# Fitting a nanobody to the helices of a CopG domain

An acidic protein surface poses a chemical problem for any binder. Its carboxylates are costly to strip of water unless they are offered new partners, while the hydrophobic side chains among them need close nonpolar cover. The target here, a CopG domain DNA-binding protein from Brachyspira, presented such a mixture on a largely helical site, and the binder was a 120-residue nanobody. All structures and binding outcomes were computational predictions, and none was measured.

Target sequence: MVLELPSTLKKNIENIAKEKNISESKLIENAIIEYLEDYYDYKIILEAEERLKKGEELYSIDEVKKDLNIK

Starting nanobody: QVQLQESGGGLVQPGGSLRLSCAASGSVLSNNIVGWYRQDPGKGRELVALILSSGRTNYAGSVKGRFTISRDNAKNTVYLEMSSLKPEDTAVYYCNAAVRISGYTARFFWGQGTQVTVSS

Residues are numbered sequentially along each chain, without an antibody numbering scheme. Each mutant was made from, and compared with, the best design so far, called the parent.

In the starting model, the nanobody's CDR1 and CDR2 loops met the target from D38 to I45. CDR3 stretched from target Y40 to V64 and K65, and framework residues touched target E49 and L52.

## CDR3 and CDR2 along the acidic helix

The double mutant R100→Y, F108→P in CDR3 was disfavored by the calculation. In the parent, R100 formed a salt bridge with target D41 and lay against Y40 and I44, while F108 covered target A48, L58 and V64. Tyrosine lacks the positive charge, and proline replaces a broad ring with a backbone constraint. Either could have been responsible, and the mutant had no reliable pose to inspect.

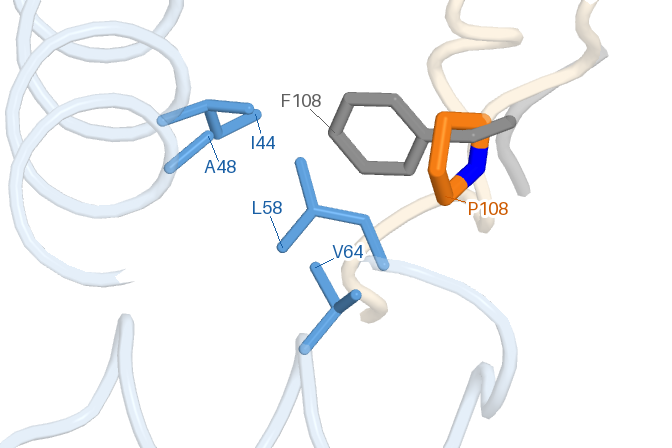
F108→P laid onto the parent's pose near target I44, A48, L58 and V64, with the old side chain gray, the new one orange and target residues blue. In every panel, a dashed line is a polar contact in that particular model; the discussion ignores those that don't recur across predictions.

In CDR2, R56→N left predicted affinity about the same. The salt bridge to target D38 became a hydrogen bond, and the pose shifted. A neutral donor apparently served this carboxylate adequately, but the parent was retained.

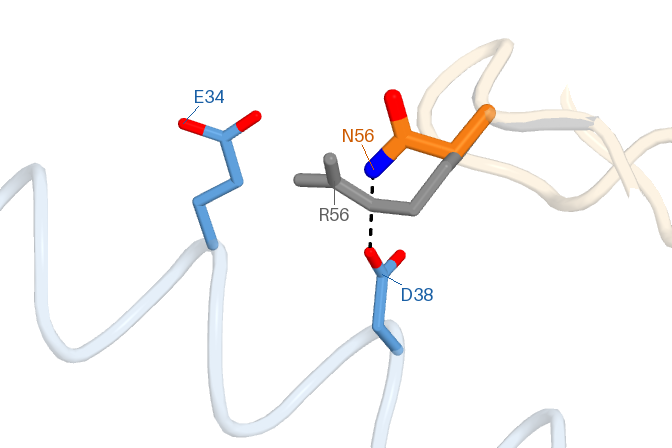
R56→N beside target E34 and D38, with the old binder laid onto the new pose.

The CDR3 mutant Y104→I scored level with the parent and was not adopted. Isoleucine rested on target Y40 as tyrosine had, suggesting that this contact did not require an aromatic ring. Framework W110 also gained a hydrogen bond to the backbone of target L58, without net benefit.

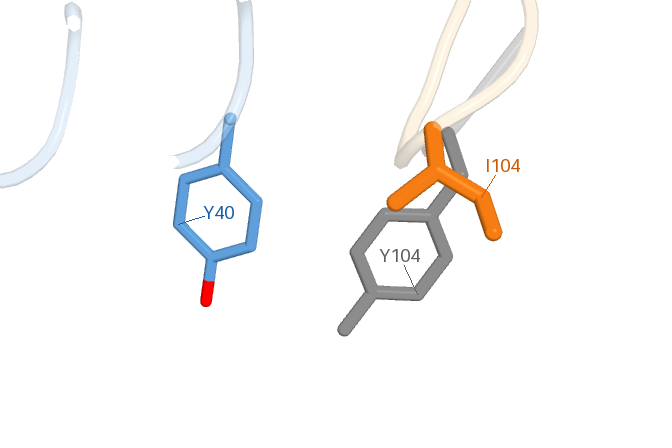
Y104→I beside target Y40, with the old binder laid onto the new pose.

Next door, G103→N was predicted to strengthen binding. Glycine had made no persistent contact, whereas asparagine lay against target Y40. The added contact plausibly outweighed the losses elsewhere, of binder I33 against target I44 and binder L47 against target E49. This mutant became the parent.

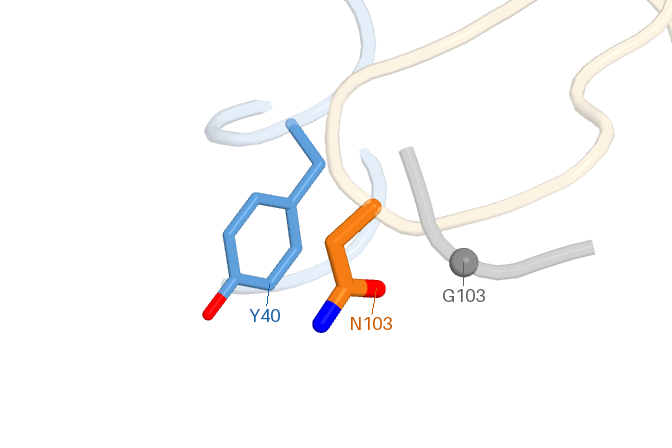
G103→N beside target Y40, with the old binder laid onto the new pose.

With L52→Y in CDR2, predicted affinity decreased sharply. The leucine had nestled among target D38, D41 and Y42, where a longer, rigid ring may not have fitted. No dependable pose emerged to confirm this, and leucine stayed.

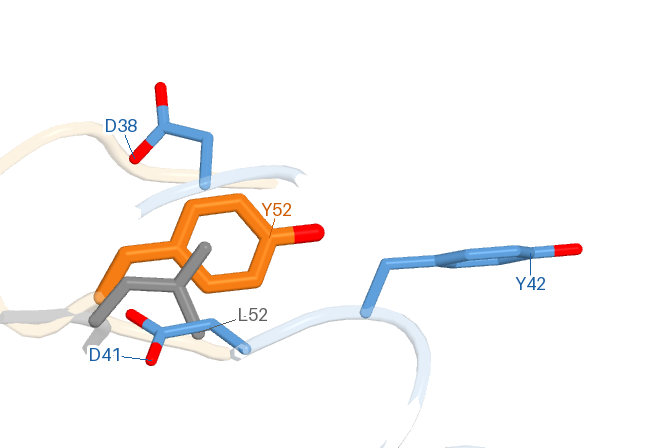
L52→Y near target D38, D41 and Y42.

The mutant N103→I scored below the parent and was discarded. Asparagine had contacted target Y40, but the isoleucine mutant could not be placed with confidence. Branching next to the backbone may have strained a loop that accommodated both glycine and asparagine.

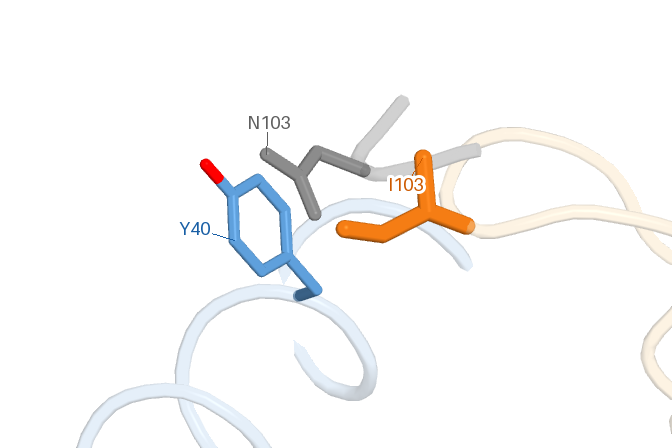
N103→I near target Y40.

## CDR3 at the target's 59–64 segment

The calculation favored R107→G, which was carried forward. Although R107 had touched target I61 in the starting design, it had no consistent partner in the current parent. Glycine only grazed target Y59, S60, I61 and V64, so the benefit was probably indirect, with less bulk and more flexibility letting the loop settle. In keeping with this, binder V99 gained contact with target I61, and binder I33 and L47 recovered their contacts with target I44 and E49.

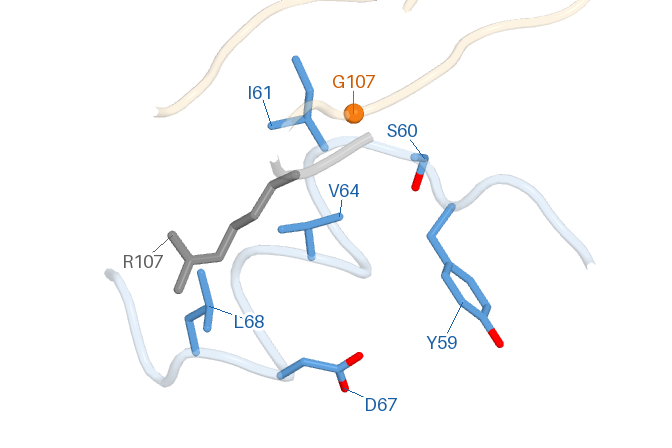
R107→G near target Y59, S60, I61 and V64.

## Around the carboxylates and Y40

The double mutant S54→R, F109→V was superior by the score and became the parent. In CDR2, S54 had formed a hydrogen bond to target D38; arginine reached further, lying along E34 and E37 and forming salt bridges with E34 and D38. In CDR3, F109 had touched target I61, whereas valine made no steady contact in this model.

Binder R56 also gained contact with target Y42, while binder R100 lost a salt bridge to target E37 and binder F108 lost contact with target I44. Charge pairing was an attractive explanation for the gain, but the two mutations were not separated.

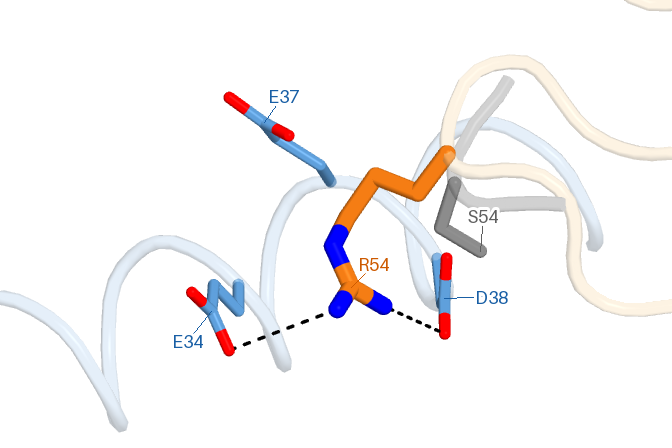
S54→R beside target E34, E37 and D38.

The mutation R54→N was predicted to weaken binding, so arginine was kept. Asparagine, like the original serine, offered only a hydrogen bond to target D38. Binder R56 traded its contact with target Y42 for packing against D38, and binder R100 came away from target Y40 and I44. This single change supported the inference that length and positive charge suited position 54.

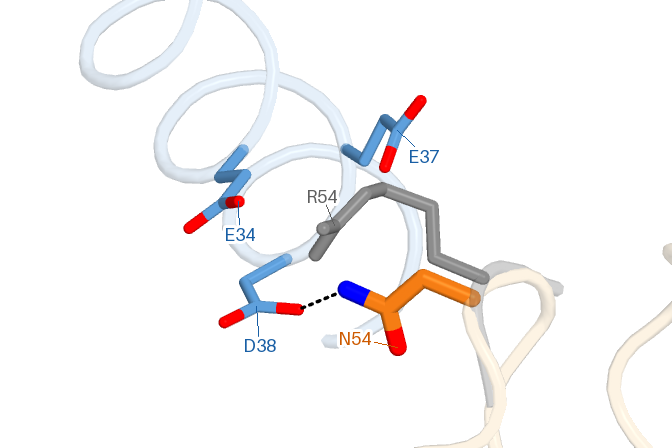
R54→N beside target E34, E37 and D38.

Predicted affinity was essentially unchanged by S53→T in CDR2. Both residues hydrogen-bonded to target D41 through backbone and side chain. The extra methyl group appeared to be tolerated without contributing anything, and serine remained.

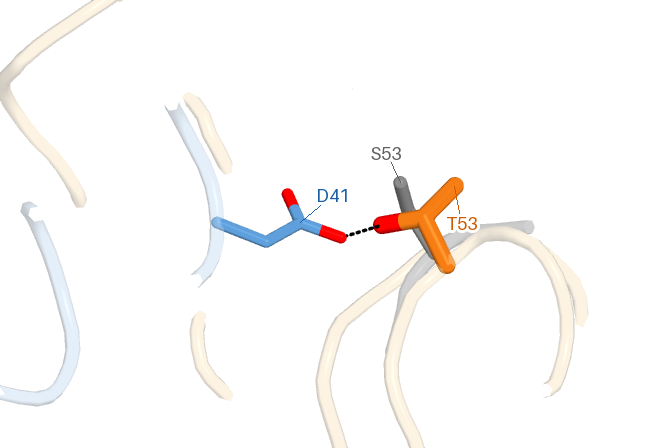
S53→T beside target D41.

The calculation was indifferent to Y104→T, and the parent stood. Tyrosine by then touched target Y40 and K43, while threonine kept only Y40. Together with the isoleucine mutant, this suggested that modest contact with Y40 was all that position 104 needed.

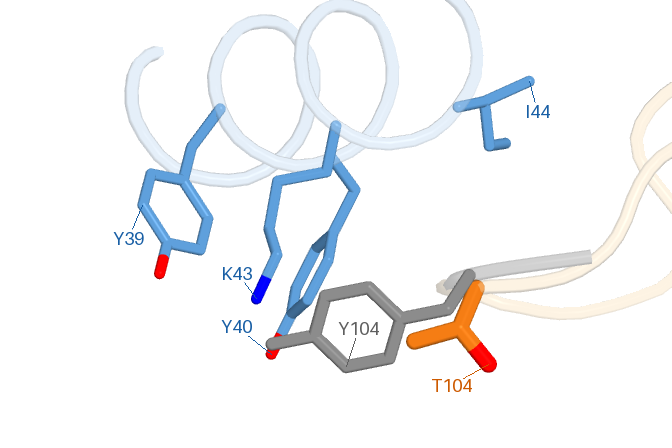
Y104→T near target Y39, Y40, K43 and I44.

## The nonpolar face around I44, I45 and A48

The CDR1 mutant I33→R scored far below the parent and was dropped. Isoleucine had sat against target D41, I44 and I45, and the mutant yielded no trustworthy pose. Despite the nearby aspartate, arginine was probably a poor match because it brought a long, charged group to a largely hydrophobic spot.

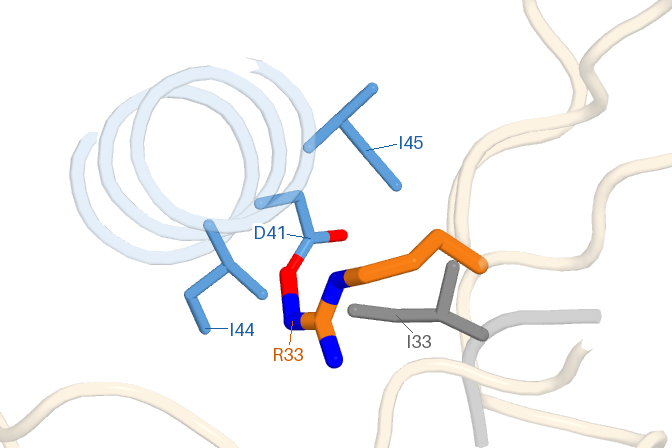
I33→R near target D41, I44 and I45.

The pair L52→Y, F108→L was strongly disfavored by the calculation and was not kept. Tyrosine at binder position 52 retained target D41 but lost D38 and Y42. Leucine at 108 retained target A48 but lost L58 and the backbone hydrogen bond that F108 had made with Y59.

The pose shifted, separating binder L47, R56 and R100 from target E49, Y42 and Y40, respectively, although binder A106 gained a backbone hydrogen bond to target R51. Because L52→Y alone had already caused a large predicted loss, the cost of F108→L could not be judged.

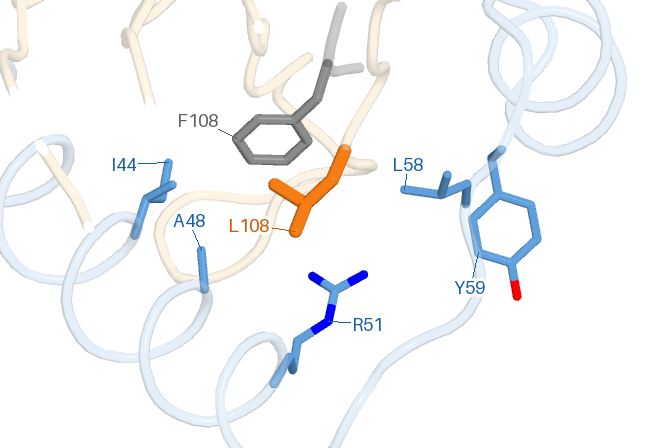
F108→L near target I44, A48, R51, L58 and Y59.

## The target's C-terminal patch and the CDR2 edge

In CDR3, S102→T made no appreciable difference to the score and was not adopted. Serine had brushed target I44, and threonine brushed I44 and L68, so the position seemed peripheral. Binder T105 gained contact with target V64, while binder R100 lost contact with target Y40.

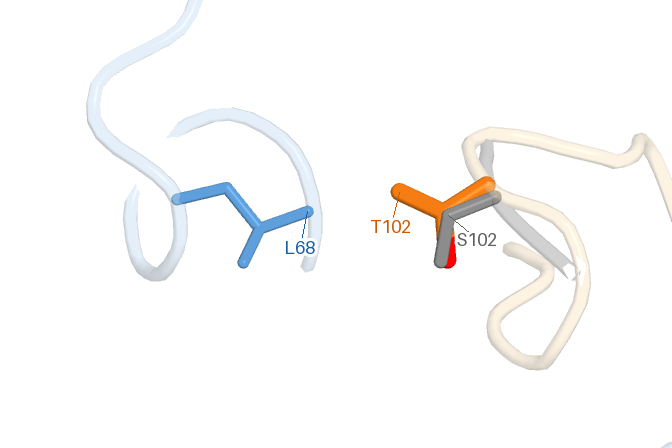
S102→T near target L68.

The neighboring mutation I101→V also scored about the same as the parent, which was retained. Isoleucine had touched target V64, and valine touched both V64 and L68. Exchanging one small aliphatic group for another probably changed the buried surface little.

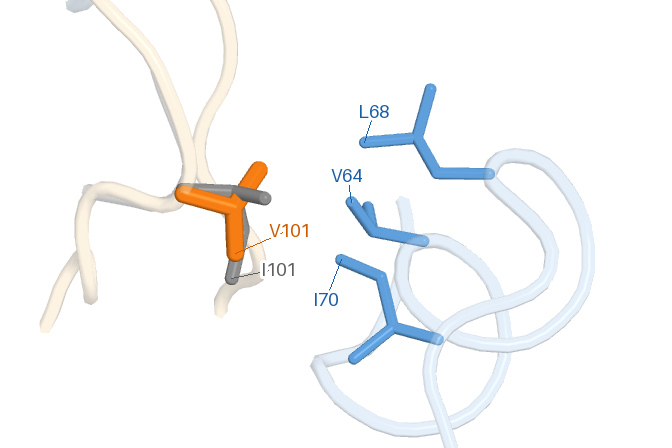
I101→V near target V64, L68 and I70.

With I101→Y, predicted affinity increased, and the mutant became the parent. Where isoleucine had met only target V64, the ring spread across V64, K65, L68 and I70. Binder F108 also gained a backbone hydrogen bond with target I61. A broad aromatic side chain apparently covered this mostly hydrophobic patch better than isoleucine or valine could.

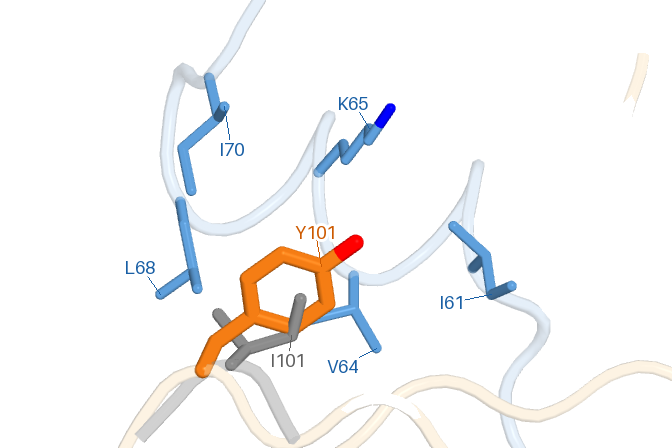
I101→Y among target I61, V64, K65, L68 and I70.

The CDR2 mutation N58→D was neutral in the calculation and was not carried forward. Asparagine had scarcely reached target Y42, whereas aspartate formed a hydrogen bond with it. That bond may have been offset by the cost of bringing another negative charge to an acidic target.

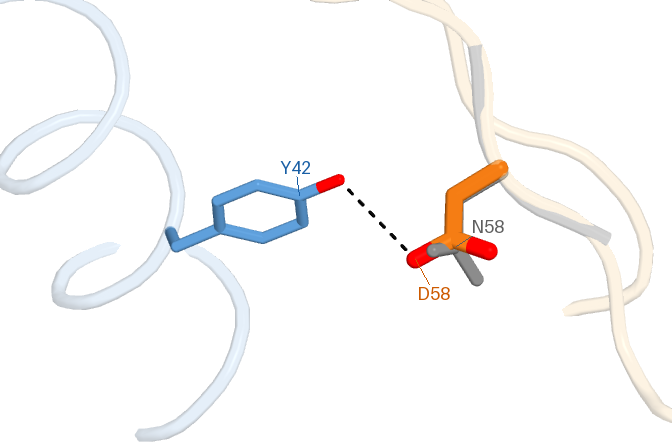
N58→D beside target Y42.

## The assembled interface

The best design carried S54→R, I101→Y, G103→N, R107→G and F109→V. It scored far above the starting nanobody, although its interface was modelled with only moderate confidence. In this model, binder V109 did touch target I61.

Final nanobody: QVQLQESGGGLVQPGGSLRLSCAASGSVLSNNIVGWYRQDPGKGRELVALILSRGRTNYAGSVKGRFTISRDNAKNTVYLEMSSLKPEDTAVYYCNAAVRYSNYTAGFVWGQGTQVTVSS

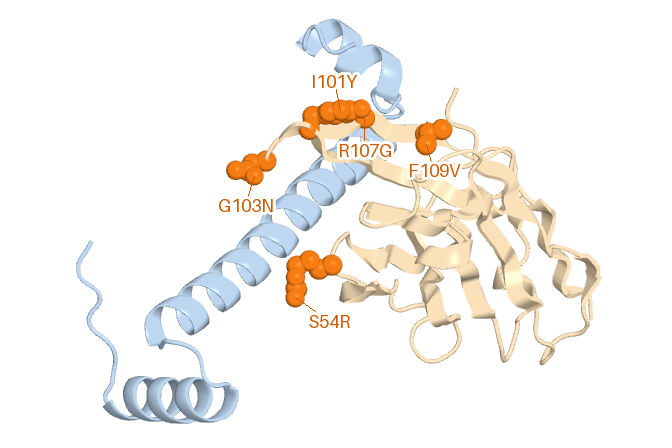
The whole final complex, with the target pale blue, the binder pale orange and side chains that differ from the start shown as orange spheres.

On the acidic helix, the predictions favored a long, positive side chain at binder position 54 to pair with target E34 and D38. Target D41 was held by a small hydroxyl residue at 53 and by R100, whose individual value was not isolated. Position 56 accepted a neutral donor, and 102 and 104 tolerated the replacements tried.

For packing, the predictions favored compact aliphatic residues at binder positions 33 and 52, asparagine at 103 against target Y40, and tyrosine at 101 over target V64, K65, L68 and I70. Glycine was preferred to arginine at 107. Binder F108 lay over target A48 and L58 and made backbone hydrogen bonds with Y59 and I61, though it was never mutated alone.

The changes to avoid, by these calculations, were arginine at 33, tyrosine at 52, isoleucine at 103 and a short, neutral residue in place of R54. Overall, the models favored positive charge where it could reach the target's carboxylates, and nonpolar side chains sized to each hydrophobic patch.